# Mutations in a minibinder against a bacterial HIT domain-containing protein

The starting design was a 72-residue minibinder that rested three helices against a bacterial HIT domain-containing protein. All structures and binding outcomes described here were computed rather than measured.

Target sequence: MVCKNRALGHFPVQFMKTLFQKILDGEIPSKIVYKDDVCAAINDINPQAPVHVLLFPVKPIARISEASAEDAQILSHLMLTAPKIAEQCGLKDGFRIVINNGLLAGETVPHLHIHILGGRQLHWPPC

Starting design: QSFAEQERLFREVHRDPLARYLEAGLMSPEEVYEQFVLGVADNAESPEFERRLIAKVERLFRRGRFLRWLFQ

Co-folded model of the target and the binder:
Amino acid sequence: MVCKNRALGHFPVQFMKTLFQKILDGEIPSKIVYKDDVCAAINDINPQAPVHVLLFPVKPIARISEASAEDAQILSHLMLTAPKIAEQCGLKDGFRIVINNGLLAGETVPHLHIHILGGRQLHWPPC
Amino acid sequence: QSFAEQERLFREVHRDPLARYLEAGLMSPEEVYEQFVLGVADNAESPEFERRLIAKVERLFRRGRFLRWLFQ
């Protein structure tokens, strides 16, 4: 997503890369566990399950609620890639995907990402 | 929500991930500050809240007190 022009008085937001962009550009070290032309995945630095992977598009779509029809093929690719990554991680007996949208949902990185969780019994209800 | 309640929520949501990146040596203190500001600017409920919180954390960063405030 193109950087938004914001009137903040000191212009830091217009030129800021997200964590995932910095990782893709090699500015922040991280083991990329999956990558193609459309998306990439890394292990979460603070895992909440034995397998906790973050899958995100190369395009910096801020969050799912801000995606548009132009993003449909990217979104489809993400959803189809998630179970392939889960299988790669040995999650044939079950996994959960989570997309956090907005502050109250616990969104921290303003770059759309899918949490892939597994490797143990997962709690229900989900919150 | 009061300013203080929204500020607390932003701090609580960002604190642990940013602490882990800092502790692992994967982010500098400046990068932690920048990622926090990006999160506020992109997700603030109102322009007034955004302006006030970003101004506050900028002052804290300039005075070398941002990390203590974030991780308290």

The binder's first helix ran from target Leu103 and Thr108 to a hydrophobic patch formed by target Leu19, Ile28 and Ile45. The second crossed target Met16 and Pro110, with salt bridges to target Lys22 and Arg63, while the third met target Arg6, Leu8 and His10.

## Gln35→Met, Asn43→Gln and Glu50→Met

Together, Gln35→Met, Asn43→Gln and Glu50→Met left predicted binding about the same. Binder position 35 traded hydrogen bonds to the backbone of target Lys17 and Leu19 for packing against target Leu19 and Lys22, and binder Gln43 gained a hydrogen bond to target Glu107. Salt bridges from binder Glu50 to target Arg6 and from binder Glu34 to target Lys22 disappeared. Gains and losses may have cancelled, and the starting design was retained.

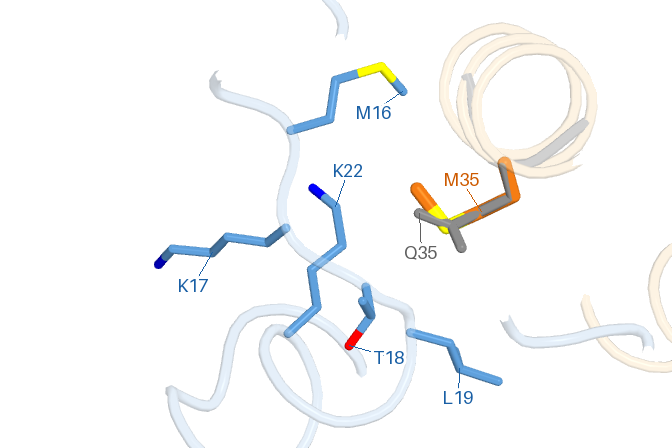
Gln35→Met beside target Lys17, Leu19 and Lys22, with the old side chain gray, the new one orange and target residues blue. Here and below, any dashes link polar atoms that lie close in one sampled model; the text counts only contacts that most of the models share.

## Leu26→Val

Leu26→Val was predicted to weaken binding and was dropped. This loop residue still touched target Pro29 and now also met target Ile28, so the contacts did not explain the loss.

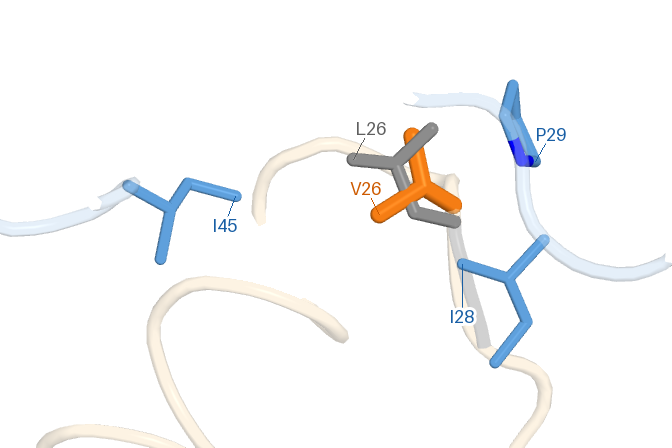
Leu26→Val near target Ile28, Pro29 and Ile45.

## Asp16→Pro

The modelled interface improved with Asp16→Pro. The aspartate, in the first helix, had only grazed target Asn46, whereas the proline's backbone formed a hydrogen bond to it. Binder Pro17 also replaced binder Val13 against target Thr108. Proline restricts the backbone and may have held this segment in a suitable shape. This became the best design so far.

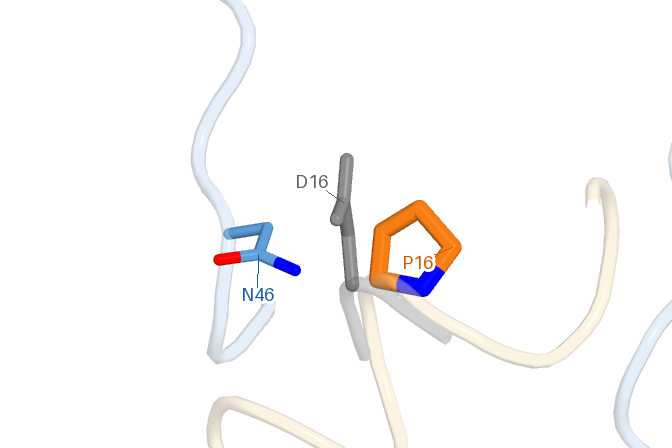
Asp16→Pro beside target Asn46.

## Asp42→Ser

Asp42→Ser was predicted to strengthen binding and was carried forward. In the second helix, a salt bridge to target Arg63 gave way to side-chain and backbone hydrogen bonds with the same arginine. Contact with target Pro110 persisted, and binder Asn43 gained a hydrogen bond to target Glu107. The aspartate had lain near that glutamate in the starting design, so a neutral serine plausibly relieved repulsion.

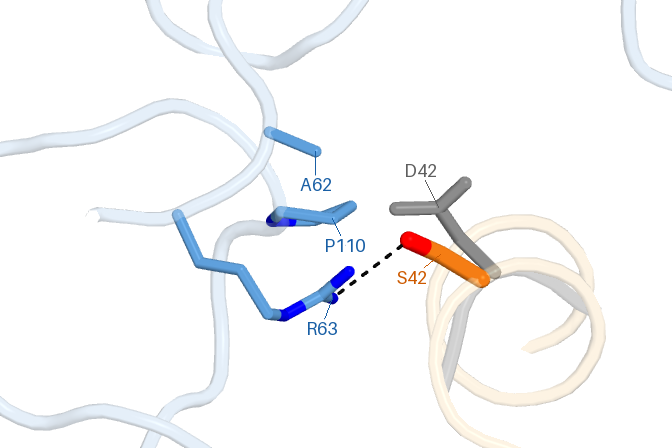
Asp42→Ser with target Ala62, Arg63 and Pro110.

## Phe10→Leu, His14→Gly and Leu38→Glu

The design combining Phe10→Leu, His14→Gly and Leu38→Glu was strongly disfavored by the calculation and was discarded. Binder Leu10 still reached target Leu103, but Gly14 lost the histidine's packing against target Thr108 and its hydrogen bond to that residue's backbone. Binder Glu38 stayed against target Met16 and Pro110 but left target Thr18. Glycine tends to destabilize helices, and charge is costly among nonpolar neighbors, so either could have contributed.

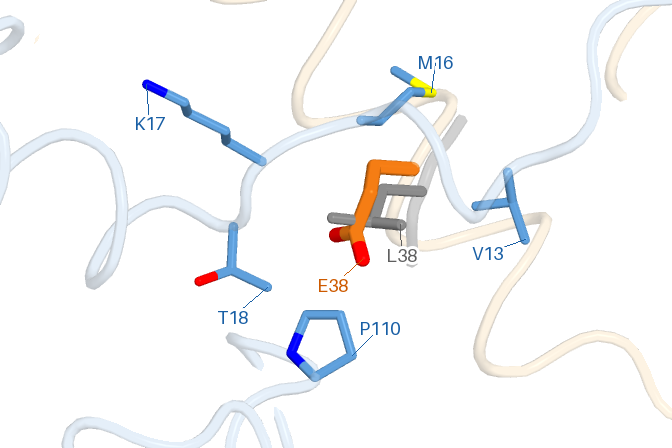
Leu38→Glu among target Met16, Thr18 and Pro110.

## Phe10→Lys, Pro17→Leu and Tyr21→Glu

With Phe10→Lys, Pro17→Leu and Tyr21→Glu, the modelled interface deteriorated sharply, and none was kept. Previously, binder Phe10 had rested on target Leu103, binder Pro17 on target Thr108, and binder Tyr21 on target Leu19, Ile28 and Ile45. The new design could not be placed reliably, leaving its contacts unknown. Replacing aromatic rings with charges at hydrophobic patches was a plausible cause, although no mutation was tested alone.

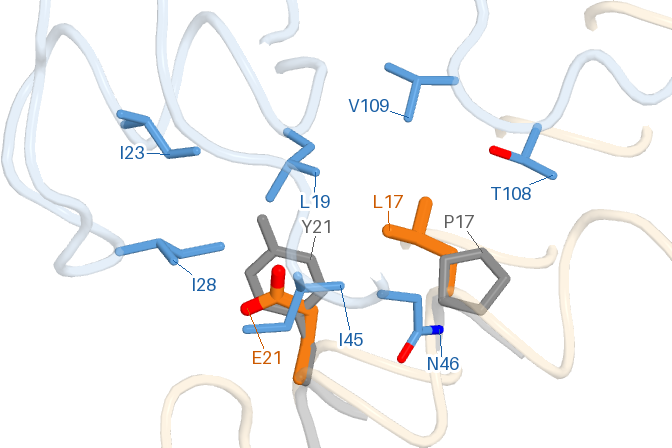
Tyr21→Glu and Pro17→Leu, laid onto the earlier design's pose, near target Leu19, Ile28, Ile45 and Thr108.

## Phe61→Ala

Phe61→Ala made little difference to predicted binding and was not adopted. The phenylalanine, in the third helix, had made no consistent contact, while the alanine touched target Leu8. The ring apparently contributed little in this design.

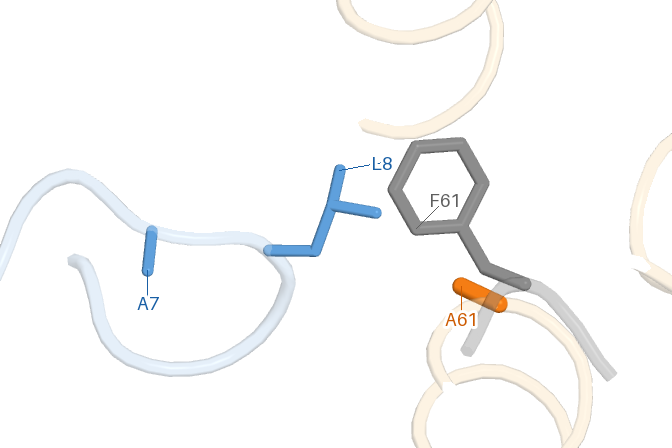
Phe61→Ala near target Ala7 and Leu8.

## Phe10→Tyr, Tyr33→Ala and Asn43→Leu

Phe10→Tyr, Tyr33→Ala and Asn43→Leu were jointly predicted to improve binding. Binder Tyr10 preserved the contact with target Leu103. Binder Leu43 gave up a hydrogen bond to target Glu107 and instead nestled against target Arg63, Gly102, Leu103 and Glu107. Binder Tyr33 had lacked a stable partner, but Ala33 met target Phe11, as did binder Glu34, Val37 and Phe61.

The broader packing seems to have outweighed the losses, which included the hydrogen bond from binder Pro16 to target Asn46 and the contact of binder Leu9 with target Leu104. No single mutation could be credited, and all three entered the best design so far.

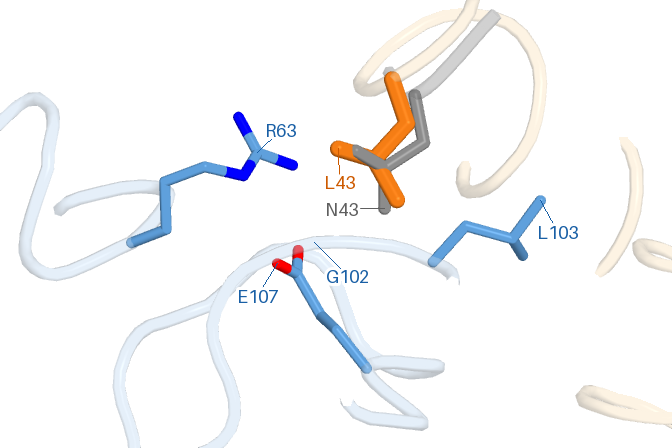
Asn43→Leu with target Arg63, Gly102, Leu103 and Glu107.

## Tyr10→Phe, Glu31→Ser and Leu43→His

The calculation disfavored the combination of Tyr10→Phe, Glu31→Ser and Leu43→His, which was set aside. Binder Phe10 remained on target Leu103, but Ser31 lacked the glutamate's salt bridge to target Lys22. Binder His43 formed hydrogen bonds to target Arg63 and Glu107 while losing target Leu103. The new polar contacts apparently failed to compensate for the missing salt bridge, the reduced hydrophobic packing, or both.

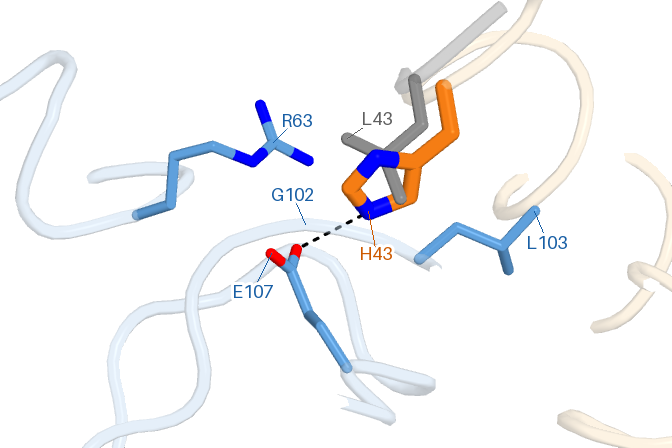
Leu43→His with target Arg63, Gly102, Leu103 and Glu107.

## Arg20→Gln

After Arg20→Gln, predicted binding was essentially unchanged, and arginine was retained. Both side chains lay against target Ile45 and Asn46, suggesting that this contact did not need a positive charge.

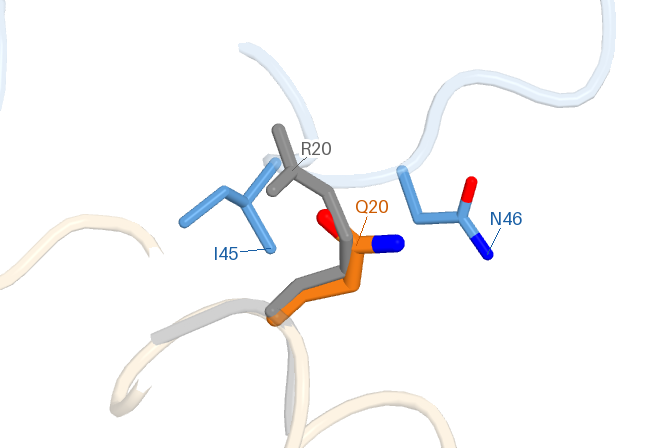
Arg20→Gln beside target Ile45 and Asn46.

## Glu31→Asn, Leu38→Trp and Ala41→Thr

Introducing Glu31→Asn, Leu38→Trp and Ala41→Thr was predicted to impair binding severely, and the design was rejected. Binder Asn31 lost the salt bridge to target Lys22. Binder Trp38 kept the leucine's partners and added target Val13, which binder position 41 continued to touch, while binder Val37 lost target Met16. Larger side chains may have crowded this surface, but their effect could not be separated from that of the lost charge.

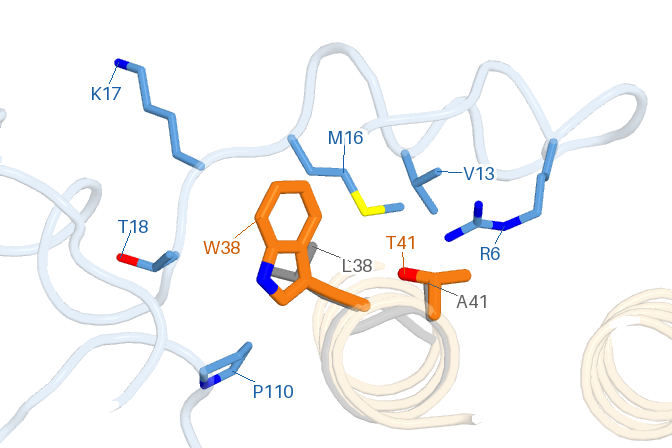
Leu38→Trp and Ala41→Thr near target Val13, Met16, Thr18 and Pro110.

## Val37→Leu

Val37→Leu was neither favored nor disfavored by the calculation, so valine stayed. The leucine kept target Phe11 but lost target Met16. Elsewhere, binder Glu58 gained a hydrogen bond to the backbone of target Phe11, perhaps offsetting losses such as the contact between binder Leu38 and target Met16.

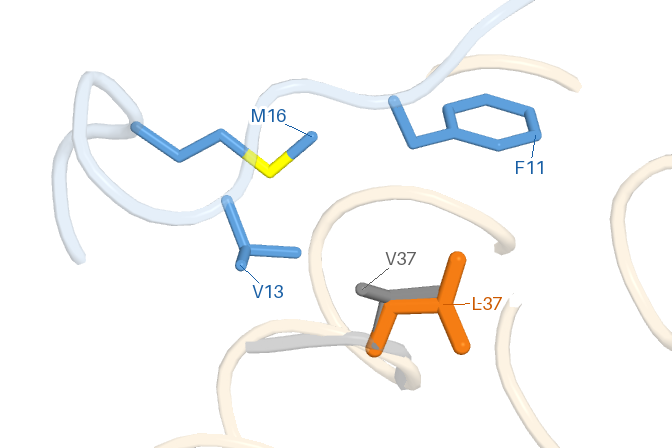
Val37→Leu near target Phe11, Val13 and Met16.

## Ser42→Leu

The modelled interface deteriorated with Ser42→Leu, which was not kept. Leucine preserved the backbone hydrogen bond to target Arg63 and the contact with target Pro110, but could not reproduce the serine hydroxyl's bond to the arginine. That bond, or serine's small size, probably mattered.

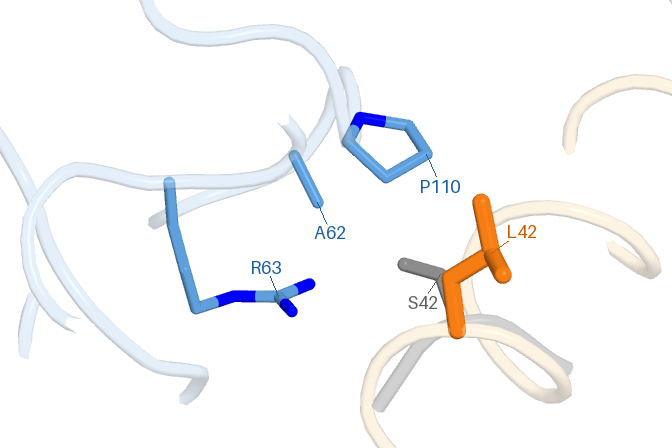
Ser42→Leu with target Ala62, Arg63 and Pro110.

## Val37→Ala

Predicted binding held steady with Val37→Ala, and the best design so far stood. Like leucine, alanine touched target Phe11 but not Met16, while binder Glu58 gained hydrogen bonds to target His10 and the backbone of target Phe11. Binder position 37 thus appeared to tolerate both smaller and larger aliphatic side chains.

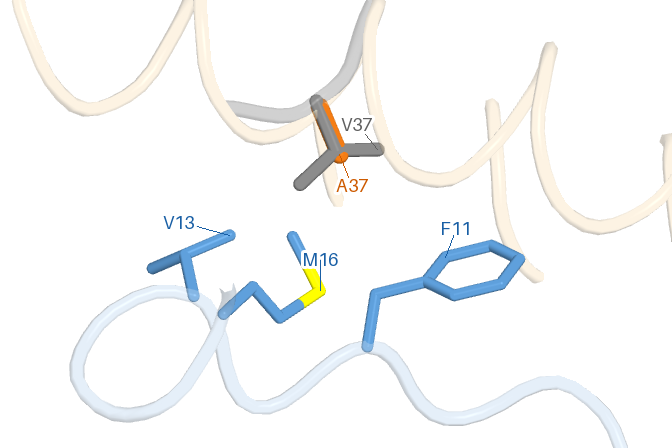
Val37→Ala near target Phe11, Val13 and Met16.

## Glu34→Ile

Glu34→Ile had no clear effect on predicted binding and was not carried forward. Isoleucine maintained contact with target Phe11 and Met16 but gave up the salt bridge to target Lys22. Binder Glu31, which also paired with that lysine and now packed against it, may have made the bridge dispensable.

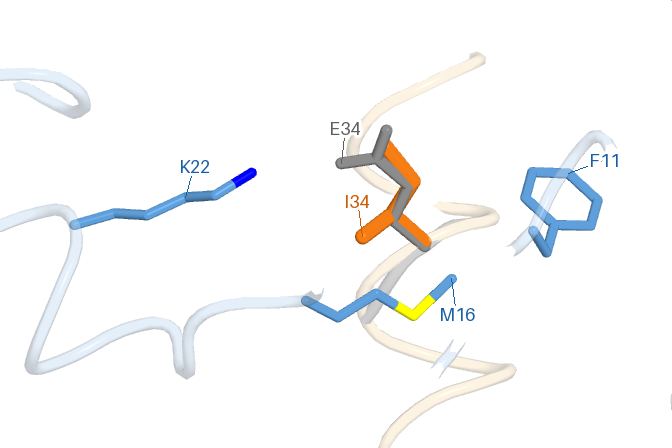
Glu34→Ile among target Phe11, Met16 and Lys22.

## Ser42→Asp

The reversion Ser42→Asp was predicted to weaken binding, so serine remained. Aspartate restored the salt bridge to target Arg63 in place of serine's hydrogen bonds, but again brought a negative charge near target Glu107. This agreed with the earlier inference that the salt bridge came at the cost of repulsion.

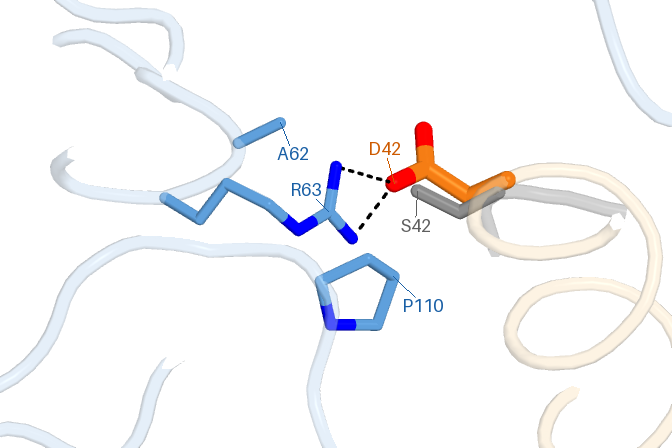
Ser42→Asp with target Ala62, Arg63 and Pro110.

## The resulting design and the target's preferences

The best design overall carried Phe10→Tyr, Asp16→Pro, Tyr33→Ala, Asp42→Ser and Asn43→Leu. It was predicted to bind far better than the starting design, and its interface was modelled with confidence.

Final design: QSFAEQERLYREVHRPPLARYLEAGLMSPEEVAEQFVLGVASLAESPEFERRLIAKVERLFRRGRFLRWLFQ

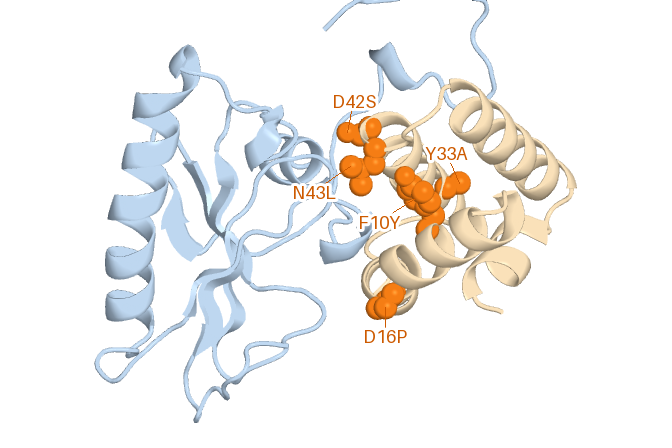
The whole final complex, with the target pale blue, the binder pale orange and side chains that differ from the start as orange spheres.

The predictions favored a largely hydrophobic interface carried by the binder's first two helices. In the first, aromatic residues at positions 10 and 21 covered target Leu103 and the target's Leu19, Ile28 and Ile45 patch, respectively, and proline was preferred to aspartate at 16. In the second, leucine at 38 lay against target Met16 and Pro110, leucine at 43 against target Leu103, and alanine at 33 against target Phe11. Except for the proline, these preferences rested on combined mutations.

The clearest preference was at binder position 42, where a small, neutral side chain able to hydrogen-bond to target Arg63 outperformed both aspartate and leucine. Glutamate at binder position 31, facing target Lys22, appeared worth keeping, although it was never changed alone. Binder positions 20, 34, 37 and 61 tolerated the substitutions tried. The predictions argued against valine at binder position 26 and, less certainly because the mutations came in groups, against charges at 10, 21 or 38, glycine at 14 and added bulk at 38 and 41.